# Designing a minibinder for a DUF433 protein

The target is a bacterial DUF433 domain-containing protein.

Target sequence: MTARIIDRGRGPEIEGTRITVYDVVDYWRKGWQHDQIAGLFRLPPDDVQEAIRYIEQHHDEVMAEYQKILDRHRSYEYPADVKERLRRNREKFQARLAELQAT

Starting binder: SSLEEILEEVGITDEEQIKDIAKEQAIEKVKAAKNIKDKKLREKVMNKAIEIIRKVLEGKYSSKELLKLYDSIP

Here is the predicted structure of the unmutated complex.
């Protein structure tokens, strides 16, 4: 029997687990398939498919709340000079990775 | 070039940034693994990459340990 998507105060979650639809969005938005996401969370693939159906049926509401969650993570932030250093580091890394892939 | 070598070359030493990069690269590895034609190799790569993501989420592993695991992906 496929789990329901219920809300017990943490937002929509897979019944019987601690996995919210927002946890699923982290990977779904990166193009992962339901079976890969299921493997990560050690959940039945059908239960993850149900979460994805919920995300698709409630897309704008889910993505708006997901963005708020991301913003709250970012508000736990380093001082501005540290943030800039980390940003520059990321740019250097991506540039070097692109060079290596270009042969 | 291994992920560890690239990070050293660029000069990235921040522990948490290294862990974030390892997780992001593992996420991309799972997506890219779909293009591997050999099923046995595809599953091995995908399972190892997922293991790394899971270990980052657990928060019990050093950046050095995570990089070693990442660079061991076939």
């Amino acid at each position: 029997m496929t789990a329901r998507i219920i809300d017990r105060g943490r937002g929509p979650e897979i019944e019987g687990t601690r996995i919210t639809v927002y946890d699923v969005v982290d990977y779904w938005r990166k193009g992962w398939q339901h079976d890969q996401i299921a493997g990560l969370f050690r959940l039945p693939p059908d239960d993850v498919q149900e979460a994805i159906r919920y995300i698709e049926q409630h897309h704008d509401e889910v993505m708006a709340e997901y963005q708020k969650i991301l913003d709250r993570h970012r508000s736990y932030e380093y001082p501005a000079d540290v943030k800039e250093r980390l940003r520059r580091n990321r740019e250097k890394f991506q540039a070097r990775l692109a060079e290596l892939q270009a042969t | 070039s291994s992920l560890e070598e690239i990070l050293e070359e660029v000069g990235i030493t921040d522990e948490e940034q290294i862990k974030d990069i390892a997780k992001e690269q593992a996420i991309e590895k799972v997506k890219a693994a779909k293009n591997i034609k050999d099923k046995k190799l595809r599953e091995k790569v995908m399972n190892k990459a997922i293991e790394i993501i899971r270990k980052v989420l657990e928060g019990k592993y050093s950046s050095k340990e995570l990089l070693k695991l990442y660079d061991s992906i076939p």

All structures and changes in binding described here come from computation, not from measurement.

## The binder's outer helices and the target's F93

What happens when the binder takes S1→T at its N-terminus and L57→F in helix 3?

Result: The modelled interaction gets much weaker, so the starting design remains the baseline. T1 rests against the target's L100, which serine only grazed. F57 reaches target residues I19 and F41, whereas leucine only brushed Y27, and the binder's K23 now meets Y27. These added contacts do not explain the loss.

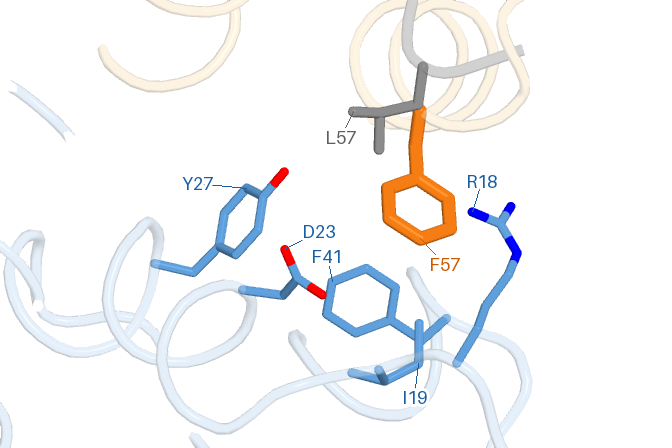
L57→F near the target's I19, Y27 and F41, with the old side chain gray, the new one orange and target residues blue. Here and below, any dashes link polar atoms that lie close in one sampled model; the description keeps to bonds found in a majority of the models.

What if L57→F is paired instead with R54→V, a turn away in helix 3?

Result: This pair is predicted to be very damaging. The binder's R54 had hydrogen-bonded to the backbone of target residues G39 and L40 and lain against L40 and R42. Valine's side chain cannot make those bonds, but the variant has no reliable modelled pose, and the blame cannot be divided between the substitutions.

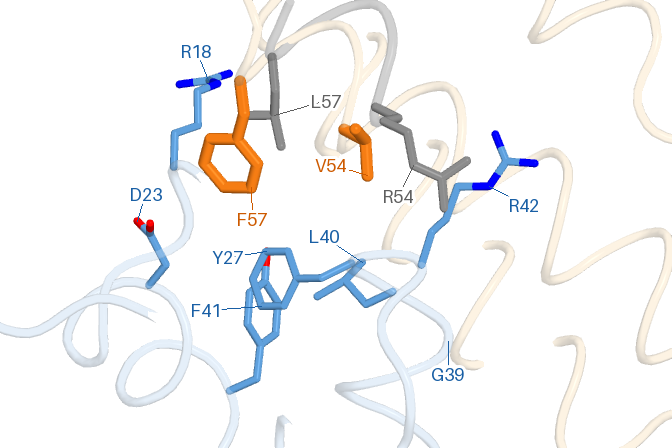
R54→V and L57→F beside the target's Y27, G39, L40 and R42.

How does the binder fare with L3→V in helix 1 and Q25→W in helix 2?

Result: The calculation strongly disfavors them. Both positions touch the target's F93 before and after. Nearby, the binder's V10 gains a backbone hydrogen bond to target N89 but leaves R96, while the binder's D14 and Q17 lose a contact and a hydrogen bond, respectively, with L86. Shrinking one side chain and enlarging another may shift how the helices sit around F93.

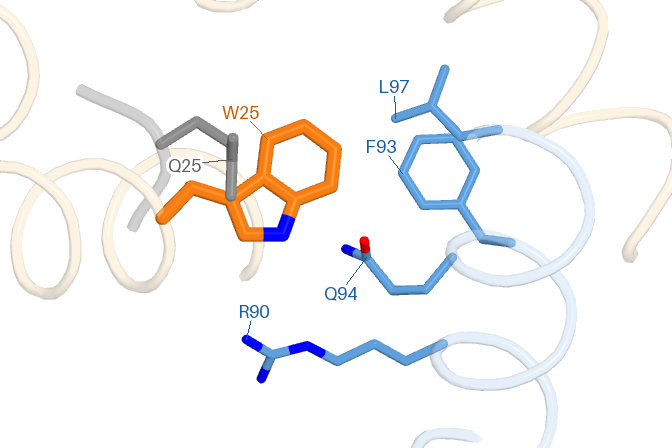
Q25→W near the target's R90, F93 and L97.

## Binder helices 2 and 3, around the target's W32

Does K44→E, a charge reversal in helix 3, make a difference?

Result: It is expected to enhance affinity, and E44 enters the baseline. Neither side chain has a lasting contact with the target. Elsewhere, the binder's I50 gains target Q36 and L57 gains L40, while V10 loses F93 and I27 loses its packing with Y27 and W32. The effect appears indirect, perhaps because the binder presents less positive charge to a target surface rich in arginine and lysine.

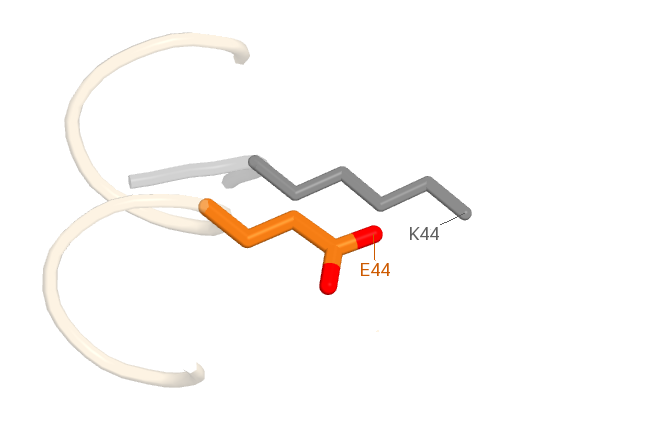
K44→E, with no target residue close enough to draw.

What comes of replacing two lysines in helix 2, through K31→A and K34→N?

Result: The modelled interaction gets stronger, and both substitutions are carried forward. In the baseline, neither lysine holds a steady contact. A31 only skims the target's K30 and W32, but N34 lies against Q33 and hydrogen-bonds to Q36. The binder's I27 settles back onto target Y27 and W32, although L57 leaves L40. A short amide plausibly suits these glutamines, and removing positive charge near target K30 may also contribute.

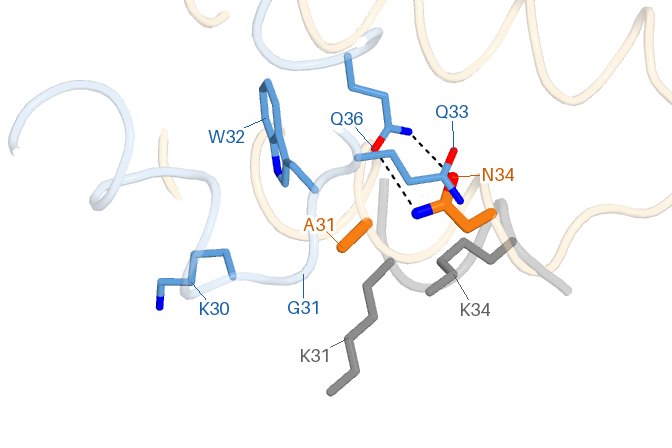
K31→A and K34→N beside the target's K30, W32, Q33 and Q36.

And if E43→N removes a negative charge from helix 3?

Result: The substitution is predicted to be tolerated, with no clear gain, so the baseline keeps E43. Neither residue engages the target steadily. Since this position adjoins E44, any benefit from negative charge seems to depend on its placement.

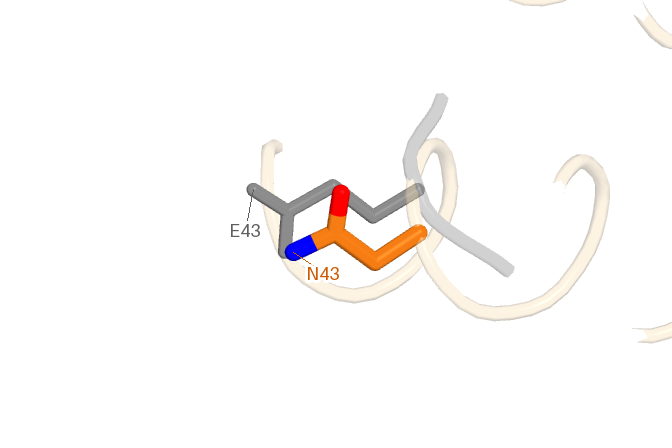
E43→N, with no target residue within drawing range.

What about two smaller, polar side chains in helix 3, M46→S and I53→T?

Result: Together they are predicted to be advantageous, and both join the baseline. Where methionine leaned on the target's Q36, S46 hydrogen-bonds to it. T53 keeps isoleucine's contacts with target W32 and L40 and adds Y27. The binder's N34 also gains a hydrogen bond to the backbone of target G31, and L57 returns to L40. Smaller side chains may let the helix sit closer, though neither was tried alone.

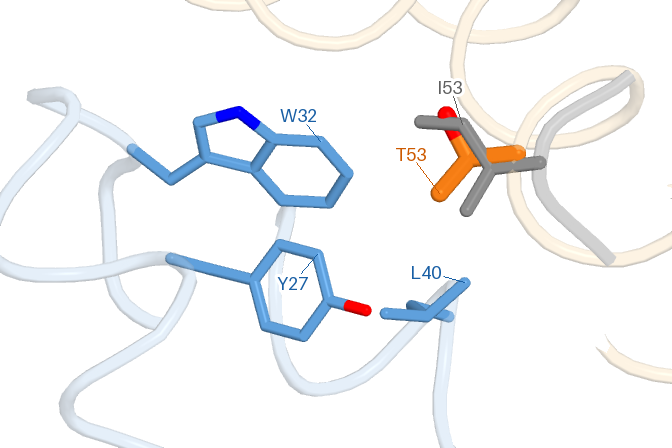
I53→T among the target's Y27, W32 and L40.

How do Q17→I and I27→A, both in helix 2, affect the complex?

Result: They are expected to hurt, and neither is kept. I17 still touches the target's L86 but gives up glutamine's hydrogen bonds to N89 and the L86 backbone. A27 retains its contact and backbone hydrogen bond with W32 but no longer reaches target Y27 or K30. These losses seem to outweigh a new salt bridge from the binder's D20 to target R90 and new packing of the binder's I21 against that arginine.

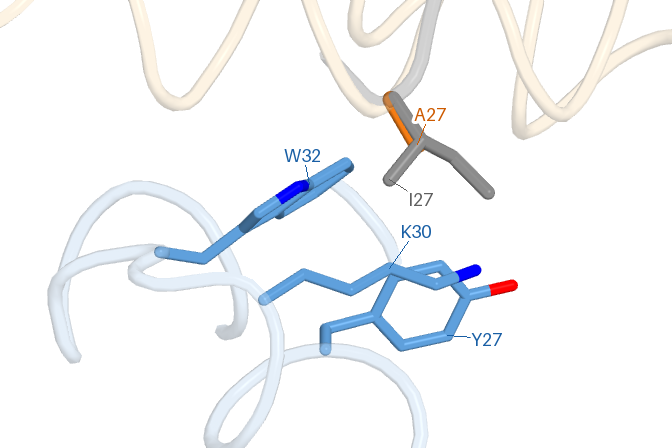
I27→A facing the target's Y27, K30 and W32.

What follows from V30→D in helix 2 together with R54→Q in helix 3?

Result: A large drop in affinity is predicted, and the baseline stands. The binder's V30 had nestled against target W32 and Q36, with a backbone hydrogen bond to Q36, while R54 bonded to the G39 backbone. The variant cannot be placed with confidence, so its contacts are unknown. Burying an aspartate against tryptophan is a plausible cost, but the loss of arginine could also matter.

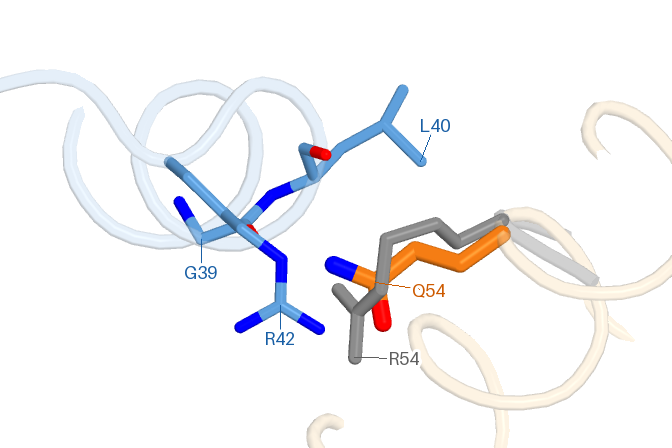
R54→Q near the target's G39, L40 and R42, with the variant laid onto the earlier design's pose.

## Along the target's helix from L86 to L100

How does the interface respond to I6→W in helix 1 and D20→N in helix 2?

Result: The modelled interaction gets weaker, so both are dropped. W6 keeps the target's F93 and L100 but trades R96 for L97. The binder's E9 also stops packing against R96, although I12 gains F93. Position 20 only grazes target R90 either way. The large ring may disturb the fit around R96, and neutralizing D20 may remove some attraction to R90.

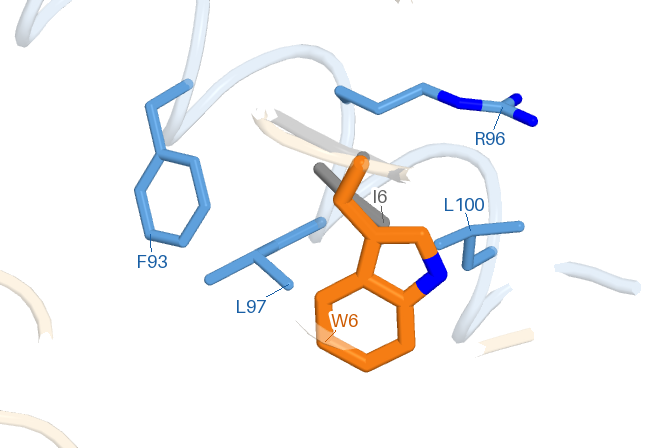
I6→W beside the target's F93, R96, L97 and L100.

What do two aromatic rings do, with Q17→Y in helix 2 and L57→F in helix 3?

Result: This step is expected to reduce affinity and is not adopted. Y17 preserves glutamine's packing and backbone hydrogen bond with target L86 but exchanges the bond to N89 for one to R90. F57 loses leucine's contact with L40 and finds no steady replacement. The binder's V10 also leaves target R96, while I12 gains F93. Every variant with F57 so far has been disfavored, which casts suspicion on it, although it has always had a partner.

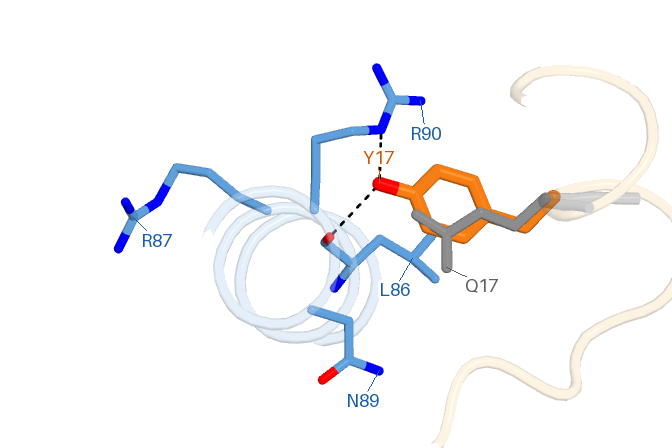
Q17→Y near the target's L86, N89 and R90.

## The rim near the target's G31 and R42

What if N34→Q lengthens the amide in helix 2 while L57→K puts a charge in helix 3?

Result: Predicted affinity is about the same, and the baseline is unchanged. Q34 keeps asparagine's hydrogen bonds to the target's G31 backbone and Q36, adding a bond to Q33 and packing against Q36. K57 merely brushes target Y27, L40 and F41, where leucine sat against L40. A gain may offset a loss, or both positions may simply be permissive.

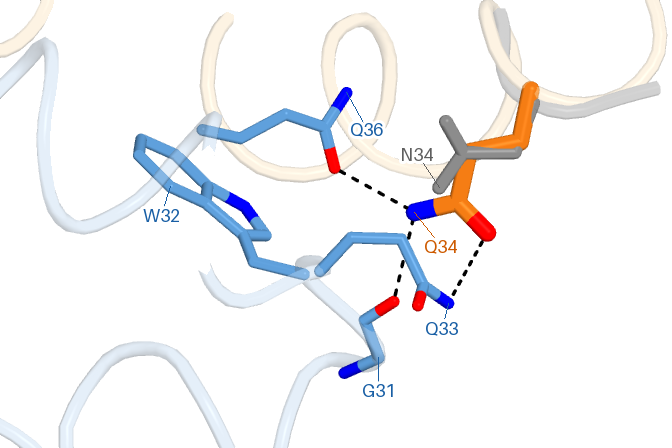
N34→Q beside the target's G31, Q33 and Q36.

Do S1→G at the N-terminus and A31→D in helix 2 shift the balance?

Result: The calculation favors neither version, so S1 and A31 stay. G1 gives up a faint touch on the target's L100. D31 lies against target K30, which alanine only skimmed, but forms no salt bridge with it. The binder's V30 loses its backbone hydrogen bond to Q36, apparently at little net cost.

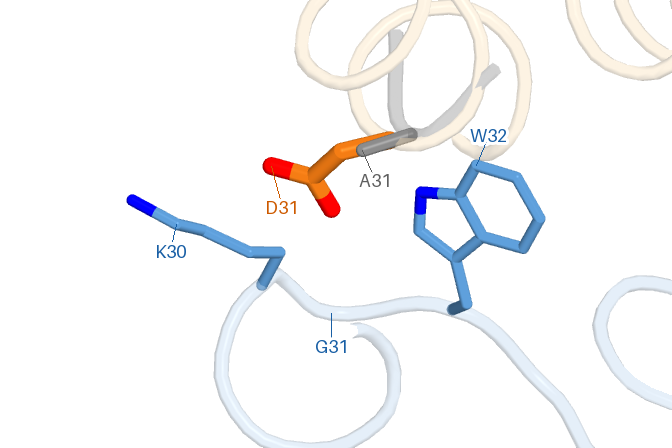
A31→D next to the target's K30, G31 and W32.

What is the effect of A31→S in helix 2 combined with R54→W in helix 3?

Result: The pair is predicted to be tolerated, but it does not displace the baseline. S31 adds a hydrogen bond to the backbone of target K30, while the binder's V30 again loses its bond to Q36. W54 gives up arginine's bond to G39 and contact with L40, yet still lies against R42, now without a like charge close by. Arginine is therefore not indispensable here, and the earlier losses with V54 and Q54 may reflect their smaller size or their partner substitutions.

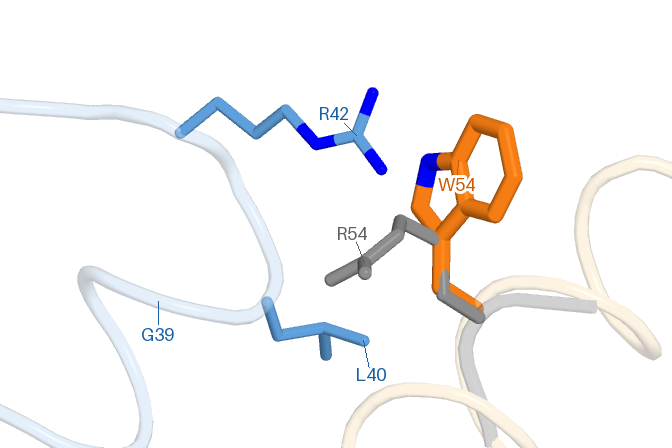
R54→W near the target's G39, L40 and R42.

## Contacts with the target's R96 and Y27

Does it matter if E9→D shortens an acid in helix 1, alongside E43→N in helix 3?

Result: The modelled interaction hardly changes, and neither substitution is taken up. D9 keeps the salt bridge to the target's R96 but lacks glutamate's packing against it, while N43 again has no steady partner. At position 9, charge seems to matter more than length.

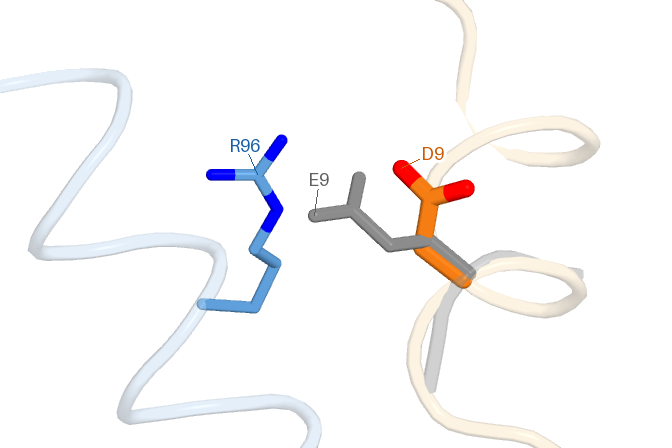
E9→D facing the target's R96.

How do V10→I in helix 1 and I27→P in helix 2 play out?

Result: They are disfavored by the calculation, and the baseline holds. I10 keeps valine's contacts with target K92, F93 and R96, and P27 keeps isoleucine's with Y27, K30 and W32. Both backbone hydrogen bonds survive, so the contacts offer no explanation. Proline may strain the helix, since it lacks the backbone NH that helical hydrogen bonding uses.

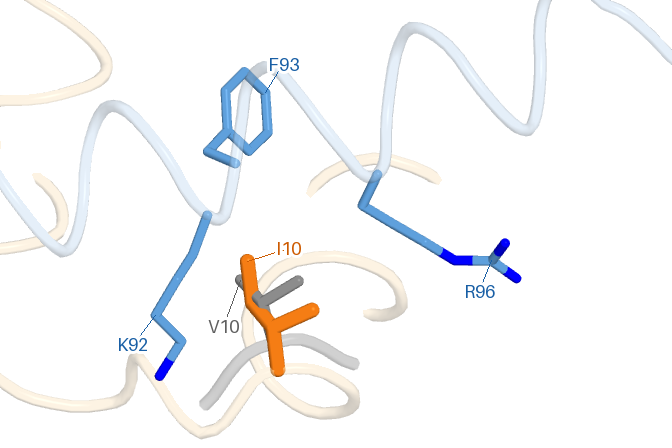
V10→I against the target's K92, F93 and R96.

## What this target wants from a binder

The best design carries K31→A, K34→N, K44→E, M46→S and I53→T. It is predicted to bind much more strongly than the starting design, with a confidently modelled interface.

Final binder: SSLEEILEEVGITDEEQIKDIAKEQAIEKVAAANNIKDKKLREEVSNKAIEITRKVLEGKYSSKELLKLYDSIP

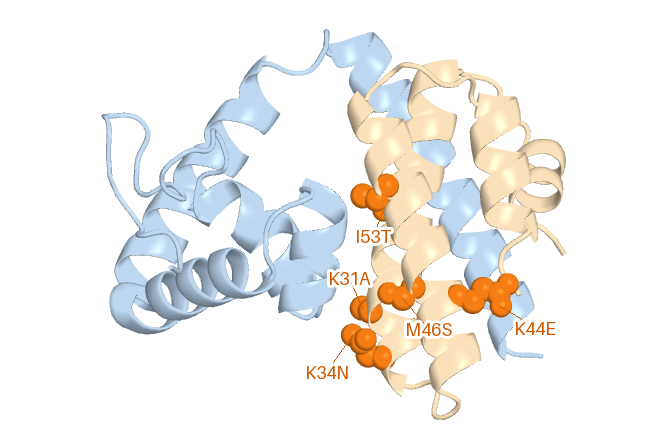
The whole final complex, with the target pale blue, the binder pale orange and the side chains that differ from the start as orange spheres.

The predictions favor a binder that covers two hydrophobic patches. Around the target's F93, the binder uses aliphatic L3, I6, L7, V10 and I21, together with Q25. At the edges, its acidic E9, D14 and E24 pair with target R96, R85 and R90, and its Q17 hydrogen-bonds to N89 and the L86 backbone.

Around the target's Y27, W32 and L40, the favored arrangement has hydrophobic I27, V30, I50 and L57 with a compact T53. An amide at binder position 34 and serine at 46 suit the target's Q36. The calculation also favors glutamate over lysine at 44 and the joint removal of the lysines at 31 and 34. Binder positions 31 and 43 accept some variety, and 54 can hold arginine or tryptophan.

The predictions caution against tryptophan at binder positions 6 or 25, phenylalanine at 57, aspartate at 30, valine or glutamine at 54, and replacing Q17 or I27. Each was tried only alongside another substitution, so these warnings are provisional.